A minibinder against the small subunit of nitrite reductase

The starting design is a 66-residue minibinder that sets three β-strands against its target, the small subunit of nitrite reductase (NAD(P)H) from Gammaproteobacteria.

Target sequence: MWTKVCHREHLIPESGRAALVGQQQLALFYLPSIQEQVFAIGNWDPIGKAFVISRGIVGDIAGQLCVASPLYKQHFQLATGECIEQKDIQLPVWKTQWRGEELWIRMTPKPG

Starting design: ESILKVSEKELAELMEEYGYKLVKQNGIYFLMEKYDDGSDDPSYITVHEADTLEAAVEYFEEHIMQ

The two are predicted to dock like this:
Amino acid sequence: MWTKVCHREHLIPESGRAALVGQQQLALFYLPSIQEQVFAIGNWDPIGKAFVISRGIVGDIAGQLCVASPLYKQHFQLATGECIEQKDIQLPVWKTQWRGEELWIRMTPKPG
Amino acid sequence: ESILKVSEKELAELMEEYGYKLVKQNGIYFLMEKYDDGSDDPSYITVHEADTLEAAVEYFEEHIMQ
Repeated sequence: MWTKVCHREHLIPESGRAALVGQQQLALFYLPSIQEQVFAIGNWDPIGKAFVISRGIVGDIAGQLCVASPLYKQHFQLATGECIEQKDIQLPVWKTQWRGEELWIRMTPKPG
Repeated sequence: ESILKVSEKELAELMEEYGYKLVKQNGIYFLMEKYDDGSDDPSYITVHEADTLEAAVEYFEEHIMQ
């Protein structure tokens, strides 16, 4: 099921934004240099035990786009949610799509 | 003038009238804008983060209320 989330103007390039969509709290990362892609990942940091992923810093590790949590600096891959430092930890991820100037997110509850 | 003197319930009701919600997570106040699509379950997107309730209310008063 696809749900409208926000307008393009709500997002700042490479700066995360927290969003409430249904009963989920997401972190959205807008990367216009990569075909206007938006990554939607869980905002809950299960290592730091806080809703802080949207405040993390986007980076590249060995060609993989990641977000570093602001608490303990673990890196989560934006595409898969996998933690680089602890392979058994994975954040949920959602598919996104632009429809005109509106961001839509597929609210299927399964990560990946 | 300042809406800090109203109850938290009254503050939440006022912000909702403007299409906003204030969410506190881990000591941070997230001022979120309703993205109304005509459904019964609208999304919210953060437009401002503040370290105190007072700062969040000040932003709301200065940038959203007239």

Nothing here is measured at the bench: structures and binding effects alike are computed predictions.

The binder's third strand pairs with a target strand, through backbone hydrogen bonds from Tyr44 and Thr46 to target Leu20 and Ala18. Between them, binder Ile45 rests against target Cys6, His10 and Ala19. On the second strand, binder Tyr35 lies along target Lys4 to His7, touches His10 and hydrogen-bonds to Glu102. Elsewhere, binder Gln25 and Asn26 meet target Phe51 and Ala50, and binder Glu49 forms a salt bridge with target Arg55.

Step 1. Isoleucine 45 to valine gives, by the model's reckoning, a weaker binder than the starting design. Valine keeps target Cys6 and picks up Val5, but loses His10 and Ala19. One carbon shorter, it probably fills this space less well. The starting design remains the parent sequence, the best so far, on which the next mutation is made.

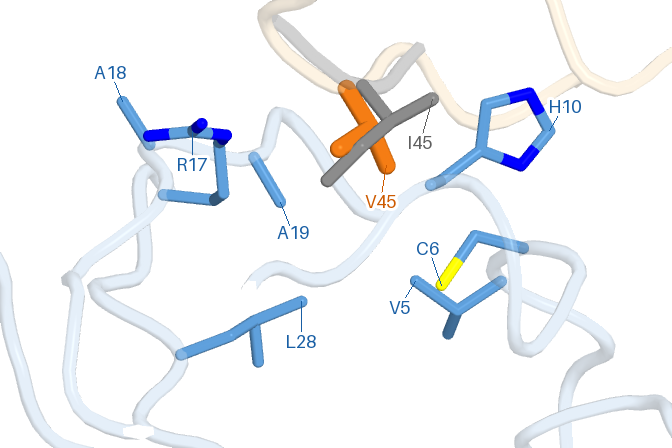
Isoleucine 45 to valine, with the old side chain in gray, the new one in orange, and target residues including Cys6, His10 and Ala19 in blue. In every panel, a dashed line is a polar contact in that particular model; the discussion ignores those that don't recur across predictions.

Step 2. For isoleucine 45 to serine, predicted binding is far lower. Serine touches target Val5 and hydrogen-bonds to its backbone, but gives up all of isoleucine's packing, while binder Tyr35 slips away from target His7 and His10. A small polar group seems a poor substitute for hydrophobic bulk here, despite some new contacts nearby. The mutation is dropped.

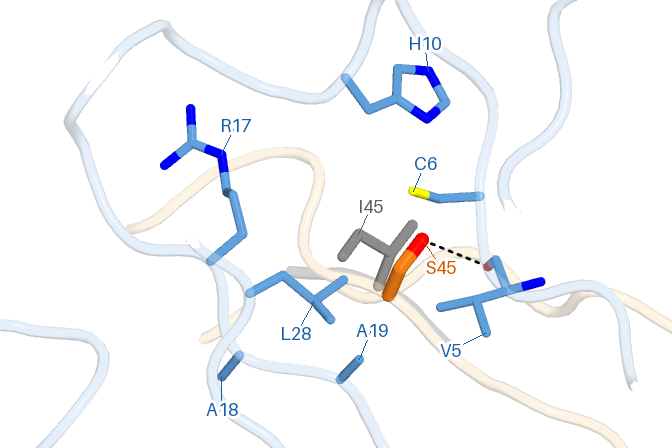
Isoleucine 45 to serine, beside target Val5, Cys6, His10 and Ala19.

Step 3. Isoleucine 28 to valine, with serine 43 to glutamate, leads to a large predicted loss of affinity. On the second strand, Val28 hardly reaches target Arg55, which isoleucine leans on. On the third, Glu43 touches target Thr3 and Val21 instead of Val5, and lacks serine's hydrogen bond to the Lys4 backbone. A charged carboxylate cannot donate such a bond, but either mutation could be responsible. Neither is kept.

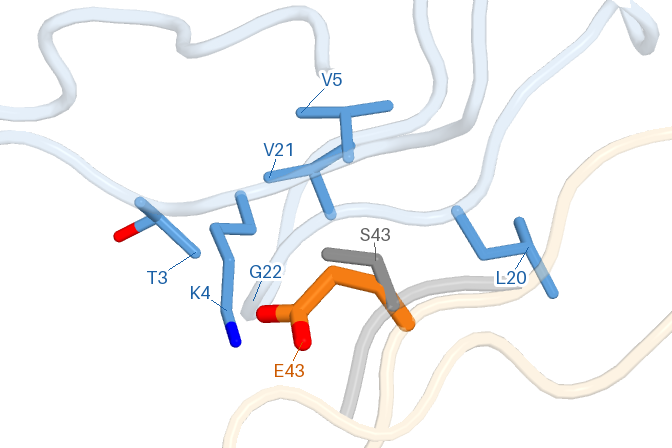
Serine 43 to glutamate, near target Thr3, Lys4, Val5 and Val21.

Step 4. After serine 43 to asparagine, the modelled interface is plausibly more stable. Asparagine preserves the bond to the target's Lys4 backbone, adds one to Thr3, and packs against Val21 in place of Val5. Binder Asp37 also gains a hydrogen bond to target Thr3, and binder Asn26 reaches target Val52. A neutral amide, able to both donate and accept, appears to suit this strand edge. Asn43 joins the parent sequence.

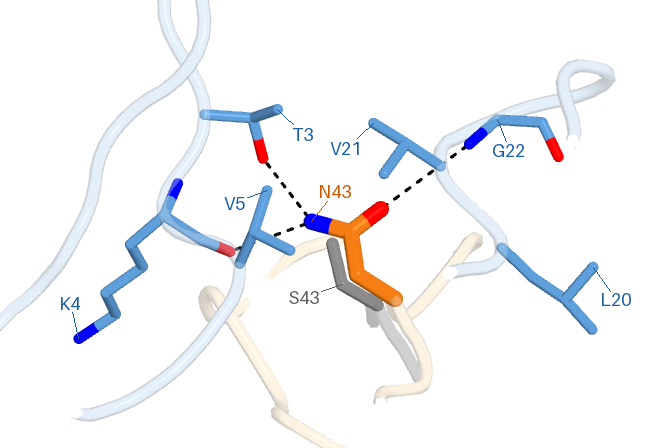
Serine 43 to asparagine, near target Thr3, Lys4, Val5 and Val21.

Step 5. With tyrosine 35 to phenylalanine and asparagine 43 to serine, predicted affinity sinks far below that of the parent sequence. Without its hydroxyl, the ring loses the hydrogen bond to target Glu102 and the contact with His10. Ser43 gives up target Thr3 and Val21, and binder Asn26 and Phe30 lose packing too. Undoing step 4 probably contributes, but phenylalanine's share is not separated in this comparison. Both are dropped.

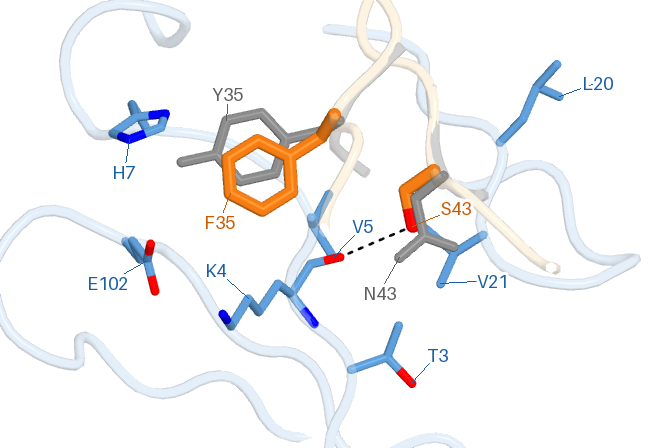
Tyrosine 35 to phenylalanine and asparagine 43 to serine, with target Thr3, Lys4, His7, Val21 and Glu102.

Step 6. For isoleucine 45 to valine, now alongside Asn43, we'd expect weaker binding than the parent sequence's. Both side chains touch target Cys6 and His10, so the contacts do not explain the loss, though a looser fit is possible. Isoleucine stays.

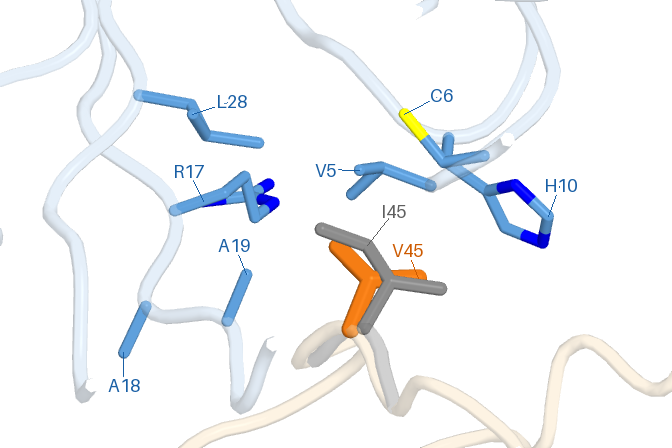
Isoleucine 45 to valine, beside target Cys6, His10 and Ala19.

Step 7. Tyrosine 35 to isoleucine makes, by the model's reckoning, about as good a binder as the parent sequence. Isoleucine still covers target Lys4, Val5 and Cys6, but loses His7, His10 and Glu102, hydrogen bond included. This suggests that tyrosine's longer reach is dispensable when a branched hydrophobic residue takes its place. With no clear gain, the mutation is not kept.

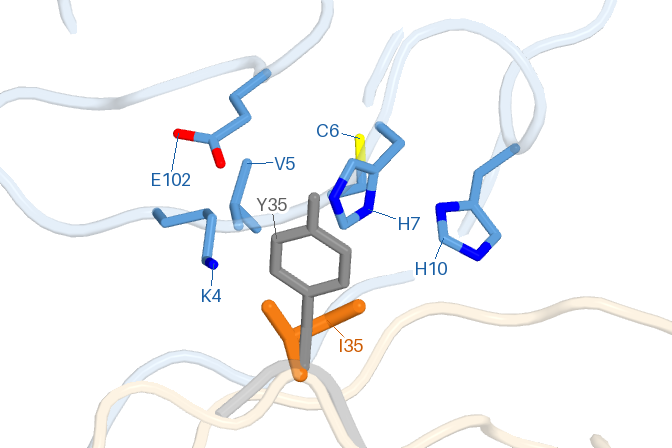
Tyrosine 35 to isoleucine, with target Lys4 to His7, His10 and Glu102.

Step 8. For asparagine 26 to serine, predicted binding is steady. This loop residue keeps target Ala50 and trades its Val52 contact for a hydrogen bond to the Phe51 backbone. Binder Asp51 also gains a salt bridge with target Arg55. Polar pairings compete with water, which may be why they bring no net benefit. Asn26 stays.

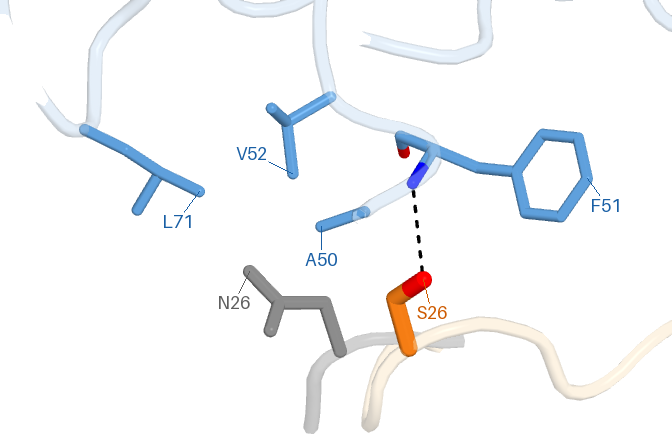
Asparagine 26 to serine, near target Ala50, Phe51 and Val52.

Step 9. Aspartate 36 to tryptophan leaves predicted affinity about level. Both residues only graze target Lys4 from a binder loop, so the large ring apparently finds no surface to bury itself against. The parent sequence is unchanged.

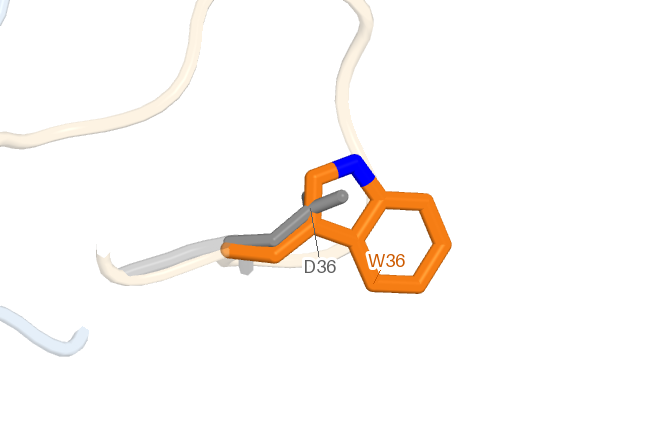
Aspartate 36 to tryptophan, with no target residue close enough to be drawn.

Step 10. After serine 7 to threonine and glutamine 25 to asparagine, the modelled interface is plausibly more stable. Position 7 makes no lasting target contact either way. On the first strand, binder Asn25 hydrogen-bonds to the target's own Gln25 and rests on its Phe51, just as the longer glutamine does. Elsewhere, binder Lys21 gains target Leu20, binder Met32 shifts from target Ala19 to Ala18, and binder Glu33 stops packing against target His10. These shifts do not clearly explain the gain, and neither mutation can be credited alone. Both join the parent sequence.

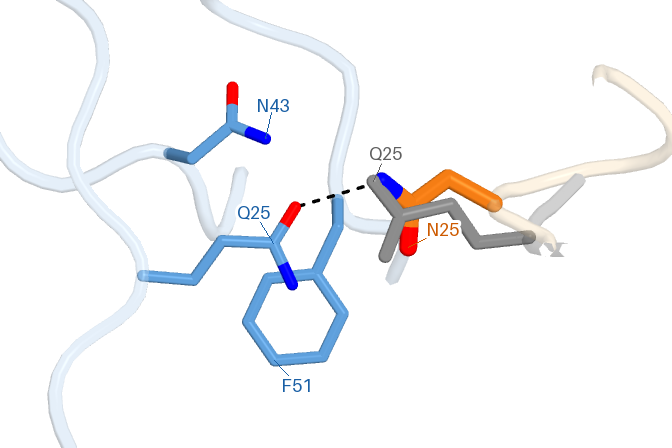
Binder glutamine 25 to asparagine, with target Gln25, Asn43 and Phe51.

Step 11. With phenylalanine 30 to leucine and tyrosine 35 to isoleucine, predicted affinity probably stays level. On the second strand, Phe30 packs against target Ala18 and Arg55, whereas leucine only brushes Ala18 and Gln25. Ile35 again keeps just target Lys4 to Cys6, and binder Ile28 and Glu49 both let go of target Arg55. The contacts do not show why such losses cost so little. Neither mutation is kept.

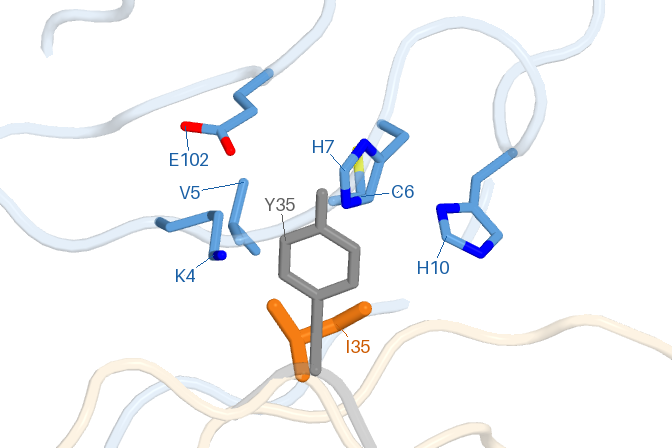
Tyrosine 35 to isoleucine, beside target Lys4, Val5, Cys6 and Glu102.

Step 12. For asparagine 26 to aspartate, we'd expect binding on par with the parent sequence's. Aspartate retains target Ala50 and Val52 and forms a salt bridge with Arg55, while binder Glu49 loses its bridge to that arginine. One charge pair seems simply to replace another. Asn26 stays.

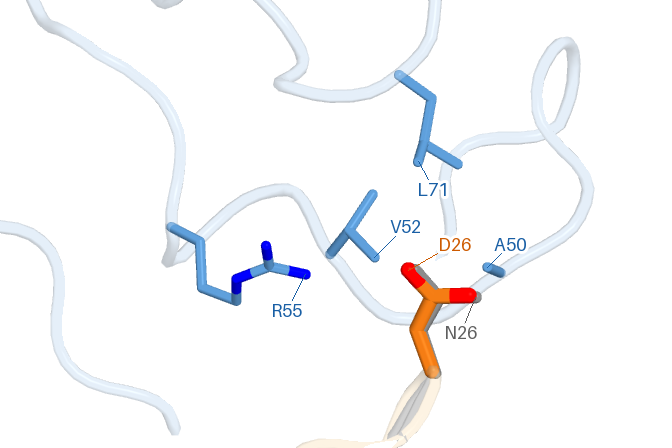
Asparagine 26 to aspartate, near target Ala50, Val52 and Arg55.

Step 13. Tyrosine 35 to isoleucine, alone on the current parent sequence, binds about as well by the model's reckoning. Its contacts again shrink to target Lys4, Val5 and Cys6, while the backbone of binder Asp36 gains a hydrogen bond to target Lys4. This supports the reading of step 7, and Tyr35 stays.

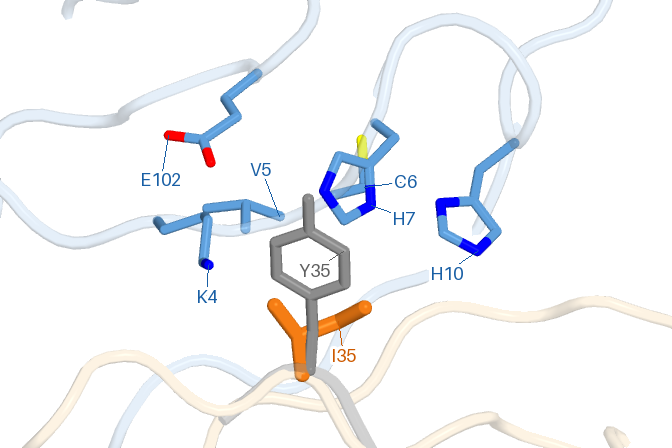
Tyrosine 35 to isoleucine, with target Lys4 to His7, His10 and Glu102.

Step 14. For tyrosine 35 to arginine, predicted binding holds steady. Arginine lies against target Val5, Cys6 and His10, loses Lys4 and His7, and replaces the hydrogen bond to Glu102 with a salt bridge. Its aliphatic stem and charged tip plausibly stand in for the ring and hydroxyl. It is not carried forward.

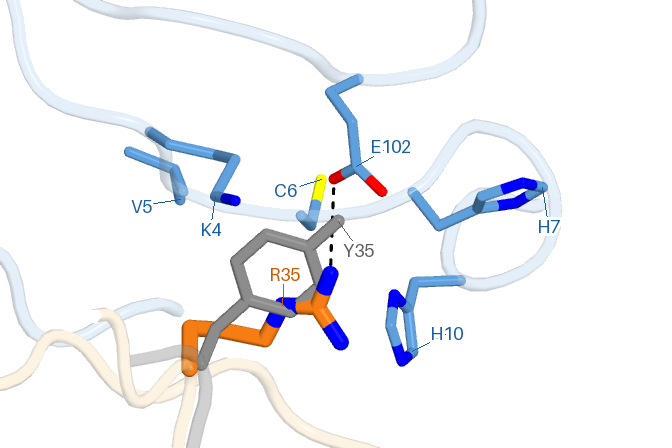
Tyrosine 35 to arginine, with target Val5, Cys6, His10 and Glu102.

Step 15. Aspartate 41 to asparagine gives roughly the same predicted affinity. In this loop, aspartate skims target Gly22 and Gln23, and asparagine only Gln23, so the charge probably matters little at the rim of the interface. Asp41 stays.

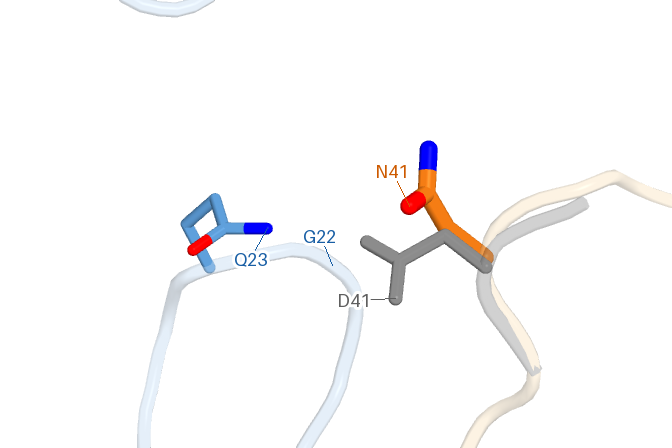
Aspartate 41 to asparagine, near target Gly22 and Gln23.

Step 16. After isoleucine 45 to valine and threonine 46 to serine, the modelled interface is plausibly less stable. Val45 keeps target Cys6 but exchanges His10 for Val5 and Arg17. Ser46 preserves threonine's hydrogen bonds to target Ala18 and also packs against it, while binder Lys21 and Met32 lose target Leu20. Steps 1 and 6 make valine the likely cause, though serine is untested alone. Both are dropped.

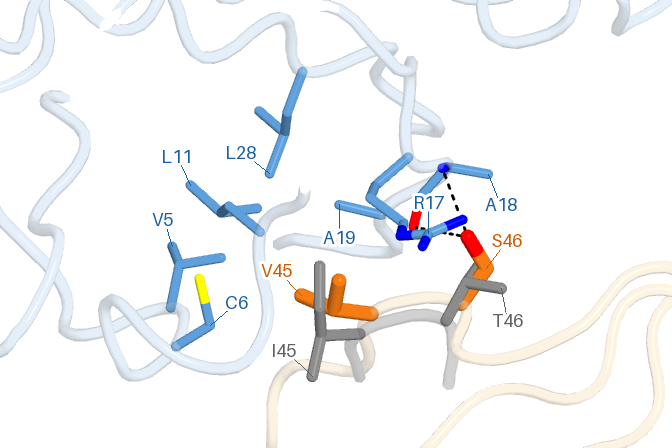
Isoleucine 45 to valine and threonine 46 to serine, with target Val5, Cys6, Arg17 and Ala18.

The best design is the parent sequence from step 10, carrying serine 7 to threonine, glutamine 25 to asparagine and serine 43 to asparagine. It is predicted to bind far better than the start, and its interface is modelled with confidence.

Final design: ESILKVTEKELAELMEEYGYKLVKNNGIYFLMEKYDDGSDDPNYITVHEADTLEAAVEYFEEHIMQ

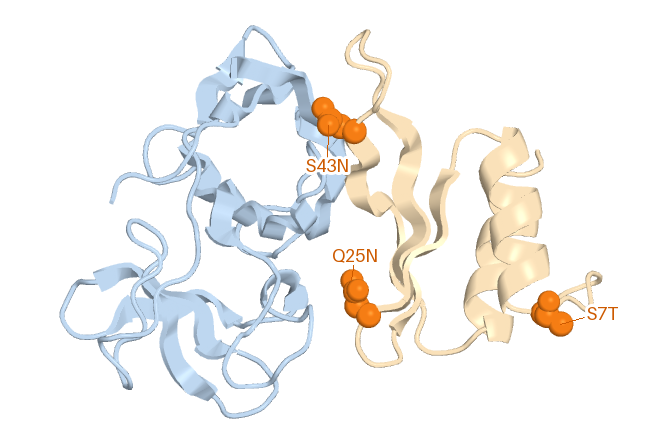
The final complex, with the target in pale blue, the binder in pale orange, and side chains that differ from the start as orange spheres.

The predictions favor a binder whose third strand pairs with target Ala18 and Leu20 through the backbone at positions 44 and 46. Position 45 appears to need isoleucine's hydrophobic bulk against target Cys6 and His10. Position 43 does best with asparagine, whose neutral amide bonds to target Thr3 and the Lys4 backbone. At position 35, tyrosine, isoleucine and arginine fare alike, all covering target Val5 and Cys6. Binder Thr7 and Asn25 are favored as a pair, with only Asn25 steadily touching the target.

The predictions argue against shrinking position 45 to valine or, worse, serine, and against the binder combinations of Val28 with Glu43 and Phe35 with Ser43. They show no advantage in the loop mutations tried at 26, 36 and 41, even where these add a hydrogen bond or a salt bridge.